Target, an SMI1/KNR4 family protein from Streptomyces: MDEDEVVRRVREVAESESLPDPAVAATVAEAERQIGFEIPPLLKRLYLEAANGGFGPGDGVLGVPGGEWNGDWSDIVHIHKAIQEDPDENFPSCYIWLYEWGCGIWSLIDCRSPSGFMWAWDPNDGVDKALFAVGMDFKEWMVCALEGRLEIPEKSD

Starting binder, a 78-residue minibinder: DEERELESDEFVRLVEEYREELEENPDYRELYEEKERLLREFQEGSRADPENRVSFREVQFAKSRLRRFVLELARRRQ

This is the structural model for those sequences.
């Protein structure tokens, strides 16, 4: 599945599930200014062309500010700012905290790469071991979600 | 594992289903108030004593305890 098809499929989900309206370009640009780095191109395209969050697994991923998104966090900027001040974890600043699986585990995107390599954070592991690579980029992650085969991240050894 | 965890949308549905009972349950109220306290302190980026600062891990643990309570209550209602 190429990126155009991913966007098309997410637009279909957005319409059928009445997801938040797509974000406008100025809102996305302001979100990037506030977090200090660029959102990976495919994720940014989904926000602009499909929906301001709500797509992906379960209750859906966080949007940029202005999405109709529920839970403890209003958007990716809100949680990023709070995470950067964590006293114990020294979280890397280049990650977007995208989706909470409901067990405290989060899916993250490493934004140093345009493809957006996926990571996870599991609070049940020790501080040096809680953050781990998932072995897929954001496109693959979205394809798994669209095909109903995305699962809670687990470390592999 | 399914025994450990509720997914977020199932948690929301169970809380709505048992809302009146949960709101009157003193153990649920205590867990909820503790989760809300930790969350607010974490979100506000407290400048308190470093030994008393709330971490994101602590917030997530409080959420897990709350979710487990709701799951156990729902199972007992079978």
């Amino acid at each position: 599945m190429d990126e155009d098809e991913v966007v098309r499929r997410v637009r279909e989900v957005a319409e059928s599930e009445s997801l938040p309206d797509p974000a406008v370009a100025a809102t996305v640009a302001e979100a990037e200014r506030q977090i200090g780095f660029e959102i990976p191109p495919l994720l940014k395209r989904l926000y602009l062309e499909a929906a301001n969050g709500g797509f992906g697994p379960g209750d859906g991923v966080l949007g940029v500010p202005g999405g109709e998104w529920n839970g403890d966090w209003s958007d990716i900027v809100h949680i990023h700012k709070a995470i950067q001040e964590d006293p114990d974890e020294n979280f890397p600043s280049c990650y977007i905290w995208l989706y909470e699986w409901g067990c405290g585990i989060w899916s993250l995107i490493d934004c140093r790469s345009p493809s957006g390599f996926m990571w996870a954070w599991d609070p049940n592991d020790g501080v040096d071991k809680a953050l781990f690579a998932v072995g897929m980029d954001f496109k693959e992650w979205m394809v798994c979600a669209l095909e109903g085969r995305l699962e809670i991240p687990e470390k592999s050894d | 594992d399914e025994e450990r965890e509720l997914e977020s949308d199932e948690f929301v549905r169970l809380v709505e289903e048992y809302r009146e009972e949960l709101e009157e349950n003193p153990d649920y109220r205590e867990l909820y108030e503790e989760k809300e306290r930790l969350l607010r302190e974490f979100q506000e980026g407290s400048r308190a004593d470093p030994e008393n600062r709330v971490s994101f891990r602590e917030v997530q643990f409080a959420k897990s305890r709350l979710r487990r309570f709701v799951l156990e209550l729902a199972r007992r209602r079978q």

The target site combines a hydrophobic patch (Trp73, Ile79, Ile83, Trp97, Trp106, Trp121) with acidic residues (Asp72, Asp86, Glu89, Glu100). The binder meets it mainly through helices 2 and 3. All structures and outcomes here come from computation, not measurement. Each variant changes the parent sequence, meaning the best binder so far, and only improvements are carried forward.

## Variant 1

Problem: Serine 8, in helix 1, grazes target Trp101 and Gly102. How does changing it to phenylalanine affect binding?

Solution: Negligibly, the prediction suggests. Phe8 rests against target Trp101, but a few contacts elsewhere are lost, perhaps cancelling the gain.

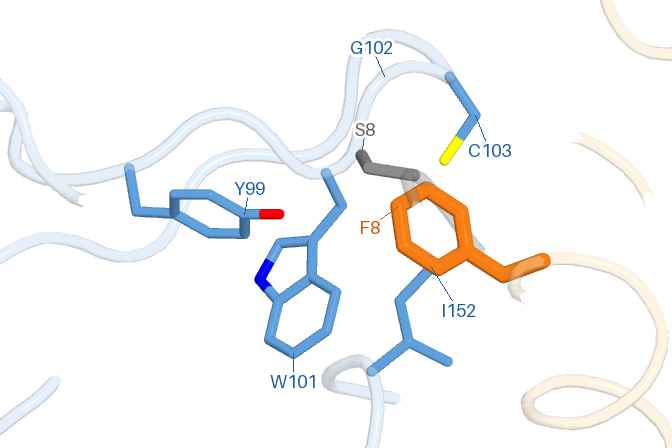
Serine 8 to phenylalanine near target Trp101 and Gly102, with the old side chain gray, the new one orange and target residues blue. Each close-up shows one of several predicted models, with close polar atoms joined by dashes; the text follows the consensus of the predictions, so the two can differ.

## Variant 2

Problem: Leucine 39, in helix 2, lies against target Asp72. Would changing it to phenylalanine disrupt binding?

Solution: Yes, predicted binding suffers badly. No reliable pose emerges, possibly because the rigid ring is too bulky here.

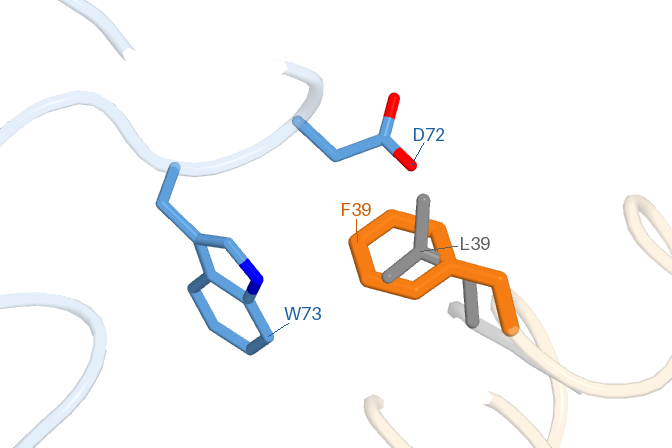
Leucine 39 to phenylalanine, beside target Asp72 and Trp73.

## Variant 3

Problem: Phenylalanine 42, in helix 2, touches target Trp73, Ala82, Ile83 and Asp86. Is changing it to leucine a downgrade?

Solution: Yes, a predicted downgrade. Leu42 keeps only Trp73, suggesting that it is too small to span the patch.

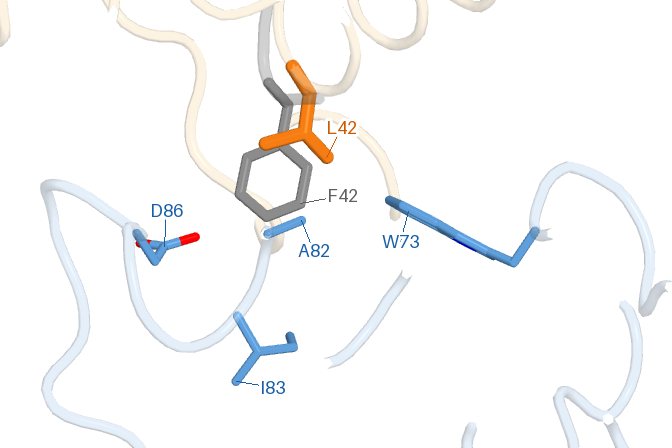
Phenylalanine 42 to leucine, with target Trp73, Ala82, Ile83 and Asp86.

## Variant 4

Problem: Does changing leucine 39, the neighbor of target Asp72, to tyrosine improve binding?

Solution: No, a large regression is predicted, with no dependable pose. As with phenylalanine, the ring probably crowds the site.

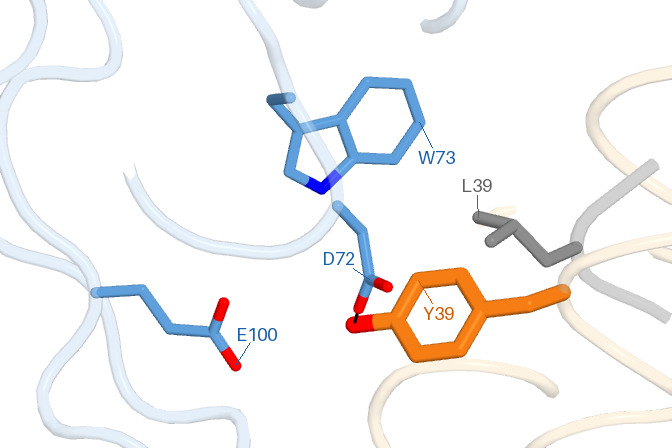
Leucine 39 to tyrosine, near target Asp72, Trp73 and Glu100.

## Variant 5

Problem: Binder Ser8 grazes target Trp101 and Gly102. In helix 3, Lys63 forms salt bridges with target Asp72 and Glu100, and Ser64 brushes target Cys103. Does changing serine 8 to valine, lysine 63 to histidine and serine 64 to phenylalanine enhance affinity?

Solution: No, predicted affinity is diminished. Val8 meets target Ile152, Phe64 meets target Asn124, and His63 hydrogen-bonds to target Asp72. Losing both salt bridges may be the cost, though no change is isolated.

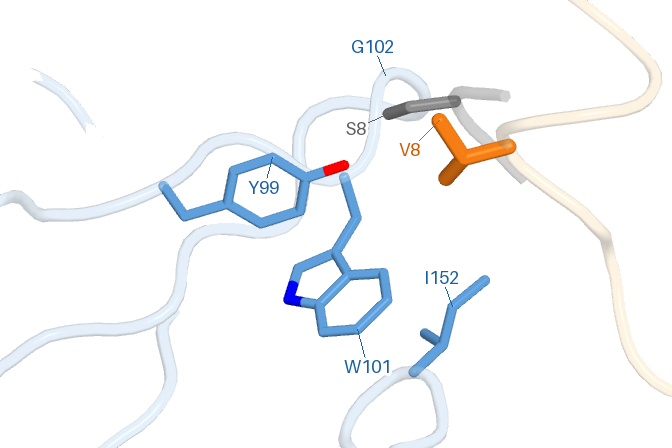
Serine 8 to valine, near target Trp101, Gly102 and Ile152.

## Variant 6

Problem: Binder loop residue Ser55 touches target Pro87 and Asp88. In helix 3, Phe56 sits in the hydrophobic patch and Arg57 pairs with target Glu89. What is the impact of changing serine 55 to tyrosine, phenylalanine 56 to tyrosine and arginine 57 to leucine?

Solution: Strongly negative in the prediction, with no credible pose. Disturbing the patch and a salt bridge together may be too much, but the blame cannot be divided.

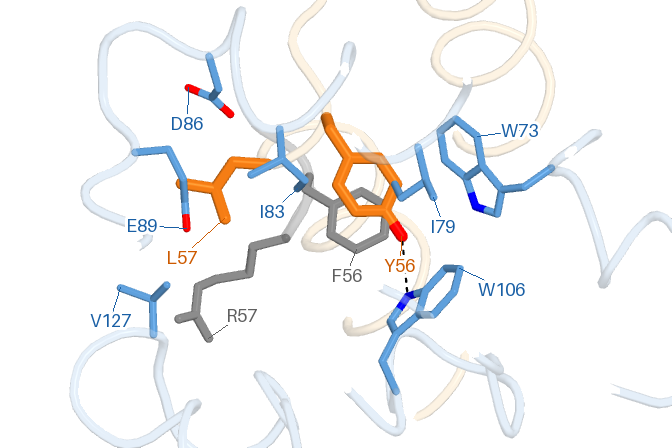
Phenylalanine 56 to tyrosine and arginine 57 to leucine, with target Trp73, Ile83, Glu89 and Trp106.

## Variant 7

Problem: Glutamine 43, in helix 2, hydrogen-bonds to the backbone of target Asp72 and touches target Trp73. Would changing it to histidine disrupt binding?

Solution: Yes, severe disruption is predicted. His43 keeps Trp73 but loses the hydrogen bond, which probably needs the reach of glutamine's flexible side chain.

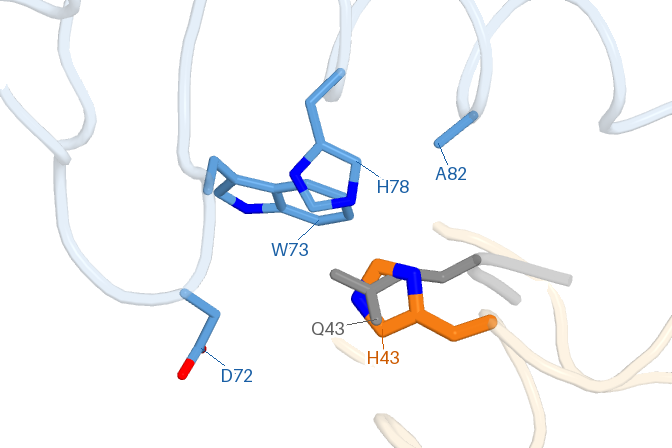
Glutamine 43 to histidine, near target Asp72 and Trp73.

## Variant 8

Problem: Should changing leucine 39, against target Asp72, to isoleucine be considered a downgrade?

Solution: Yes, a computed downgrade. Ile39 still touches Asp72, so the contacts explain little. Branching nearer the backbone may suit this helix less well.

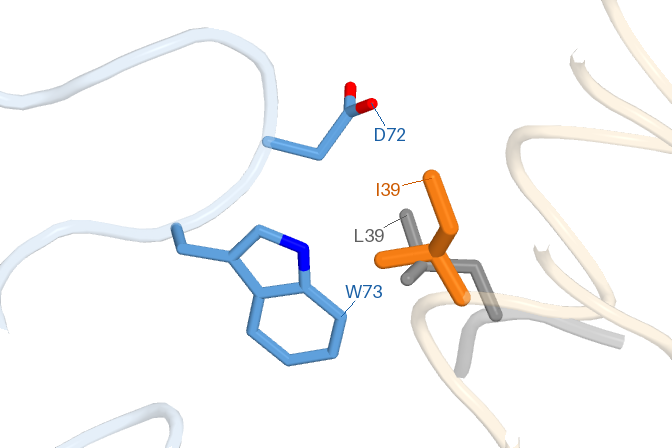
Leucine 39 to isoleucine, beside target Asp72 and Trp73.

## Variant 9

Problem: Does changing leucine 39 to methionine, at the same contact with target Asp72, improve binding?

Solution: No, a regression is predicted. Met39 reaches target Trp73 as well, but the binder shifts and its Phe42 loses target Ile83. The longer chain may nudge helix 2 out of place.

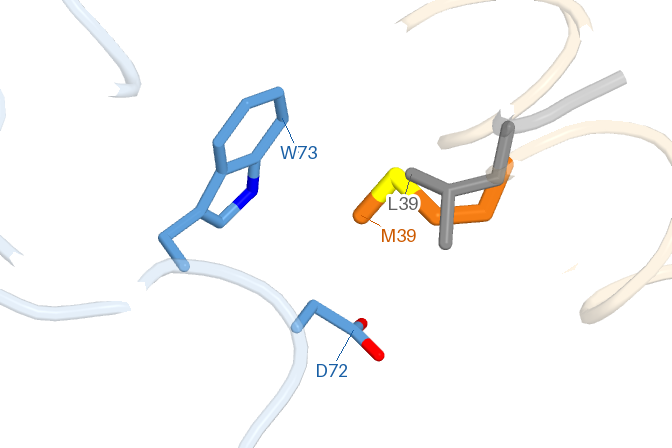
Leucine 39 to methionine, beside target Asp72 and Trp73.

## Variant 10

Problem: Phenylalanine 56 nestles among target Trp73, Ile79, Ile83, Trp97, Trp106 and Trp121. Does changing it to glutamate enhance affinity?

Solution: No, predicted affinity is greatly diminished, and the binder cannot be placed reliably. Burying a charge among hydrophobic side chains is probably too costly.

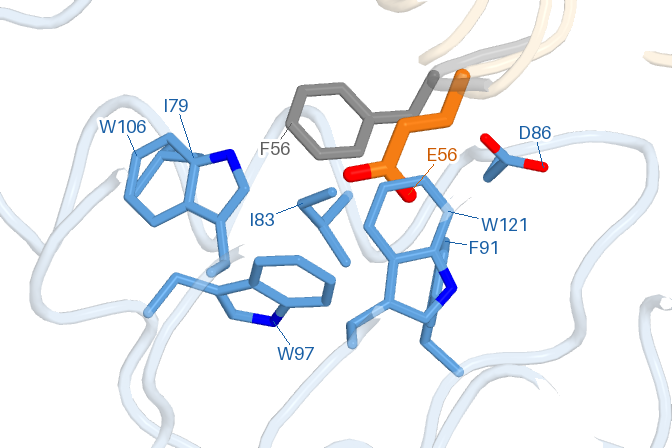
Phenylalanine 56 to glutamate, overlaid on the parent pose among target Ile79, Ile83, Trp97, Trp106 and Trp121.

## Variant 11

Problem: Phenylalanine 42 spans target Trp73, Ala82, Ile83 and Asp86. How does changing it to glutamine affect binding?

Solution: Very negatively, as modelled. Like leucine, Gln42 retains only Trp73, and its polar amide probably suits the patch even less.

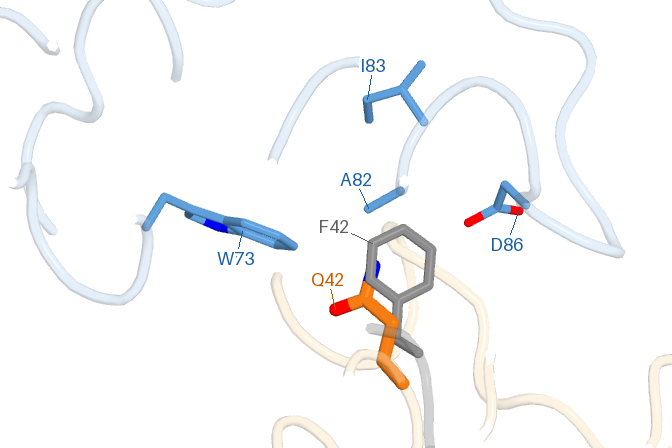
Phenylalanine 42 to glutamine, with target Trp73, Ala82, Ile83 and Asp86.

## Variant 12

Problem: Glutamate 5, in the binder's opening loop, has no lasting target contact. Would changing it to lysine disrupt binding?

Solution: No, it enhances predicted binding, and Lys5 joins the parent sequence. It only brushes target Ile152, so the gain may come from presenting a positive charge to an acidic target.

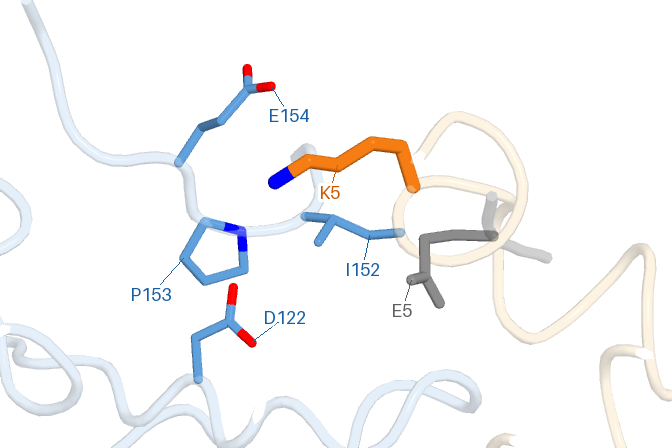
Glutamate 5 to lysine, near target Asp122, Ile152 and Glu154.

## Variant 13

Problem: Arginine 57 pairs with target Glu89, touches target Trp121 and Pro123, and hydrogen-bonds to the target backbone at Pro123 and Asp125. Is changing it to proline a downgrade?

Solution: Yes, a predicted downgrade. Pro57 touches target Glu89, Trp121 and Val127 in a shifted pose. Proline has neither a charge nor a hydrogen-bond donor, which likely explains the loss.

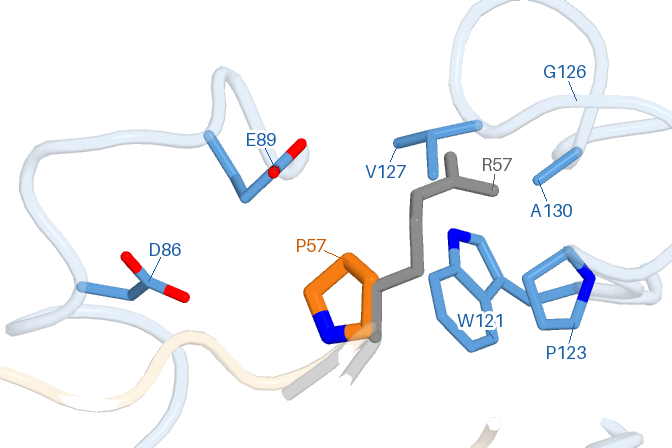
Arginine 57 to proline, with target Glu89, Trp121, Pro123 and Val127.

## Variant 14

Problem: Aspartate 9, in helix 1, makes no consistent target contact in the parent sequence. Does changing it to glutamine improve binding?

Solution: No, predicted binding is neither better nor worse. Gln9 finds no steady partner either, and is not kept.

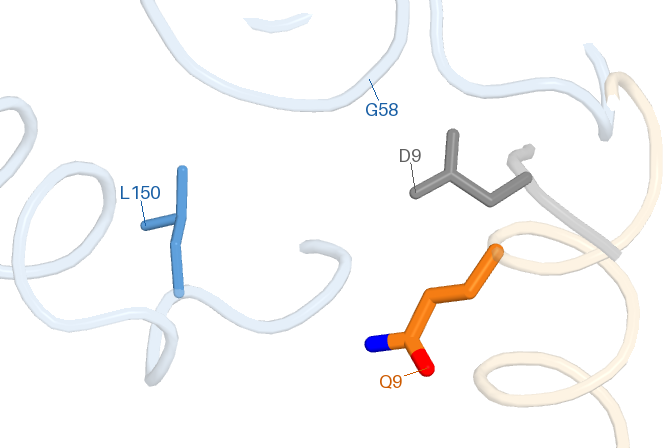
Aspartate 9 to glutamine, near target Gly58 and Leu150.

## Variant 15

Problem: With binder Lys5 in place, leucine 39 touches target Asp72 and Trp73. Does changing leucine 39 to isoleucine now enhance affinity?

Solution: No, computed affinity falls sharply. Ile39 keeps only Asp72, and binder Lys35 loses its salt bridge to that residue. Shape again seems to matter more than hydrophobicity alone.

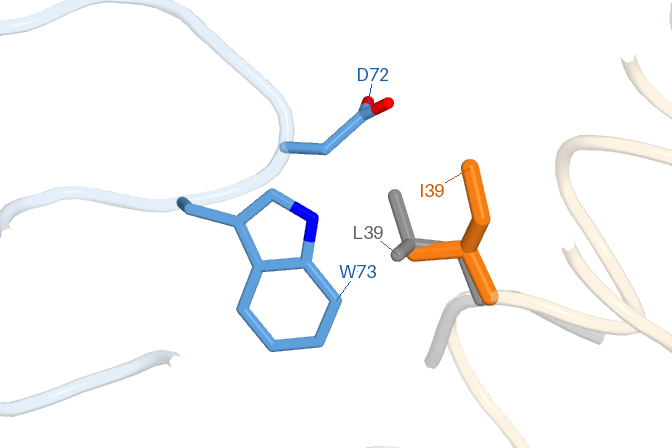
Leucine 39 to isoleucine, with target Asp72 and Trp73.

## Variant 16

Problem: Binder loop residue Glu3 has no steady target partner, while binder Leu39 and Phe42 both lean on target Trp73. What is the impact of changing glutamate 3 to glycine, leucine 39 to phenylalanine and phenylalanine 42 to histidine?

Solution: A strongly negative one is predicted, with no trustworthy pose. Phe39 alone has that effect in variant 2, so it may suffice here.

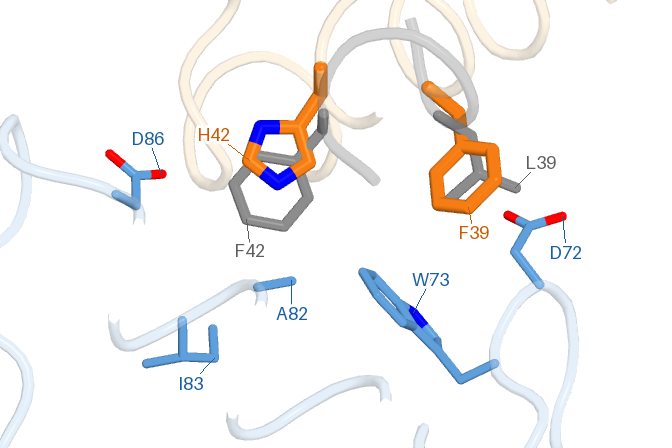
Phenylalanine 42 to histidine and leucine 39 to phenylalanine, near target Asp72, Trp73 and Ile83.

## Variant 17

Problem: Binder Ser8 skims target Tyr99, Trp101 and Gly102, and binder Asp9 has no steady contact. In helix 3, Arg67 touches target Gly102 and Cys103, hydrogen-bonding to the glycine's backbone. Would changing serine 8 to asparagine, aspartate 9 to glutamine and arginine 67 to histidine disrupt binding?

Solution: No, predicted binding is enhanced, and all three enter the parent sequence. Asn8 hydrogen-bonds to the backbone of target Glu100 and lies against target Trp101, with which it shares a backbone-to-backbone hydrogen bond. Gln9 meets target Gly58, while His67 only grazes arginine's former partners. The new hydrogen bonds plausibly help, but no single change can be credited.

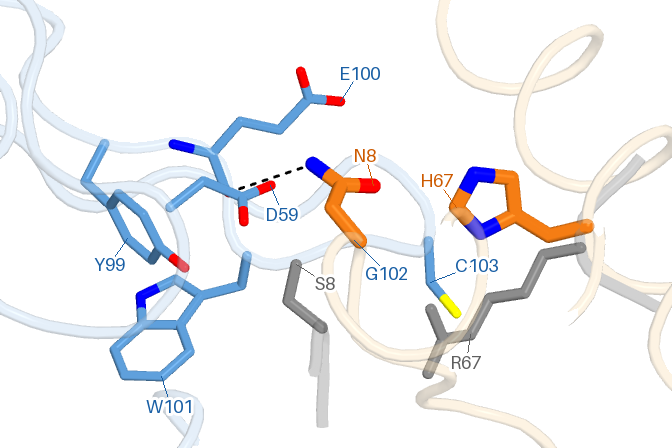
Serine 8 to asparagine and arginine 67 to histidine, with target Glu100, Trp101, Gly102 and Cys103.

## Variant 18

Problem: Should changing phenylalanine 56, amid the target's tryptophans and isoleucines, to arginine be considered a downgrade?

Solution: Yes, a large predicted downgrade, leaving no convincing pose. Together with the glutamate result, this suggests that the patch rejects either charge.

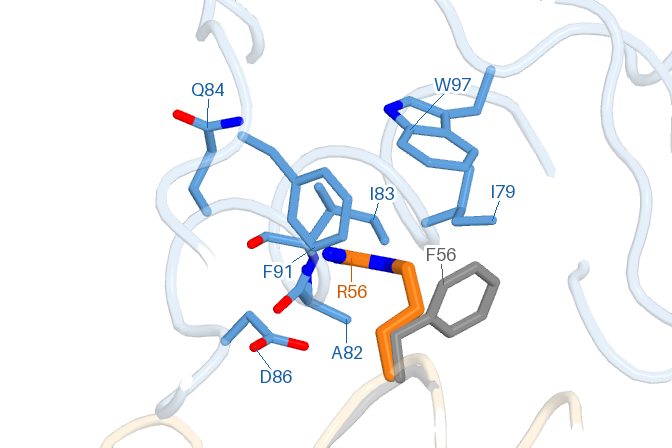
Phenylalanine 56 to arginine, overlaid on the parent pose near target Ile79, Ile83, Phe91 and Trp97.

## Variant 19

Problem: Phenylalanine 61, in helix 3, rests on target Pro123. Does changing it to leucine improve binding?

Solution: Yes, an improvement is predicted, and the change is kept. Leu61 touches target Pro123 and Asn124, and binder Ser64 gains a hydrogen bond to the latter. The smaller side chain may let this target loop settle closer.

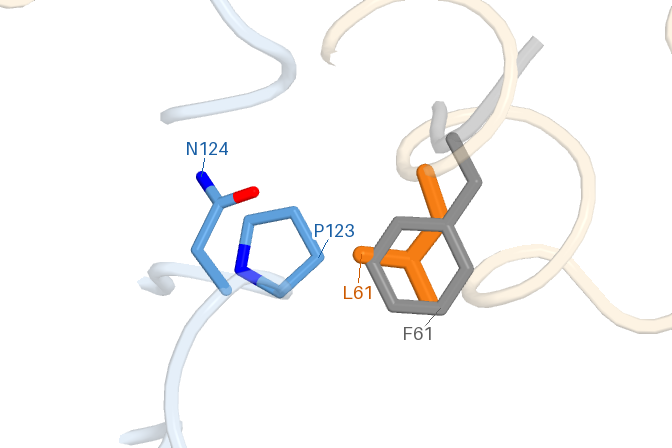
Phenylalanine 61 to leucine, beside target Pro123 and Asn124.

## What the predictions favor

The best design carries Lys5, Asn8, Gln9, Leu61 and His67, and its predicted interface is confident and far better than the starting one.

Final binder: DEERKLENQEFVRLVEEYREELEENPDYRELYEEKERLLREFQEGSRADPENRVSFREVQLAKSRLHRFVLELARRRQ

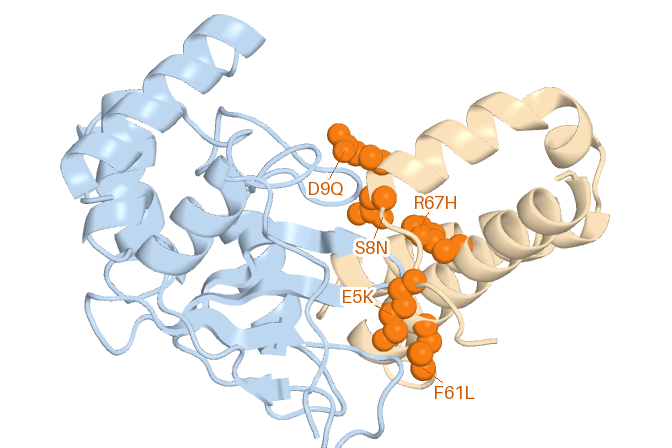
The final complex, with the target pale blue, the binder pale orange and side chains that differ from the start as orange spheres.

The predictions favor a hydrophobic center on the binder: Phe56 in the tryptophan-rich patch, Phe42 reaching from target Trp73 to Ile83, and Leu39 against target Asp72 and Trp73.

Around it, they favor positive side chains facing acidic ones. In the final model, binder Lys5 pairs with target Asp122, Lys35 with target Asp72, Arg57 with target Glu89, and Lys63 with target Asp72 and Glu100. The binder's amides Asn8, Gln43 and Gln60 hydrogen-bond to the target backbone, and leucine is preferred to phenylalanine at binder position 61.

They argue against a charge at binder position 56, smaller or polar residues at 42, histidine at 43 and proline at 57. At 39, aromatic rings, isoleucine and methionine all fare worse than leucine, so even conservative changes there are best avoided.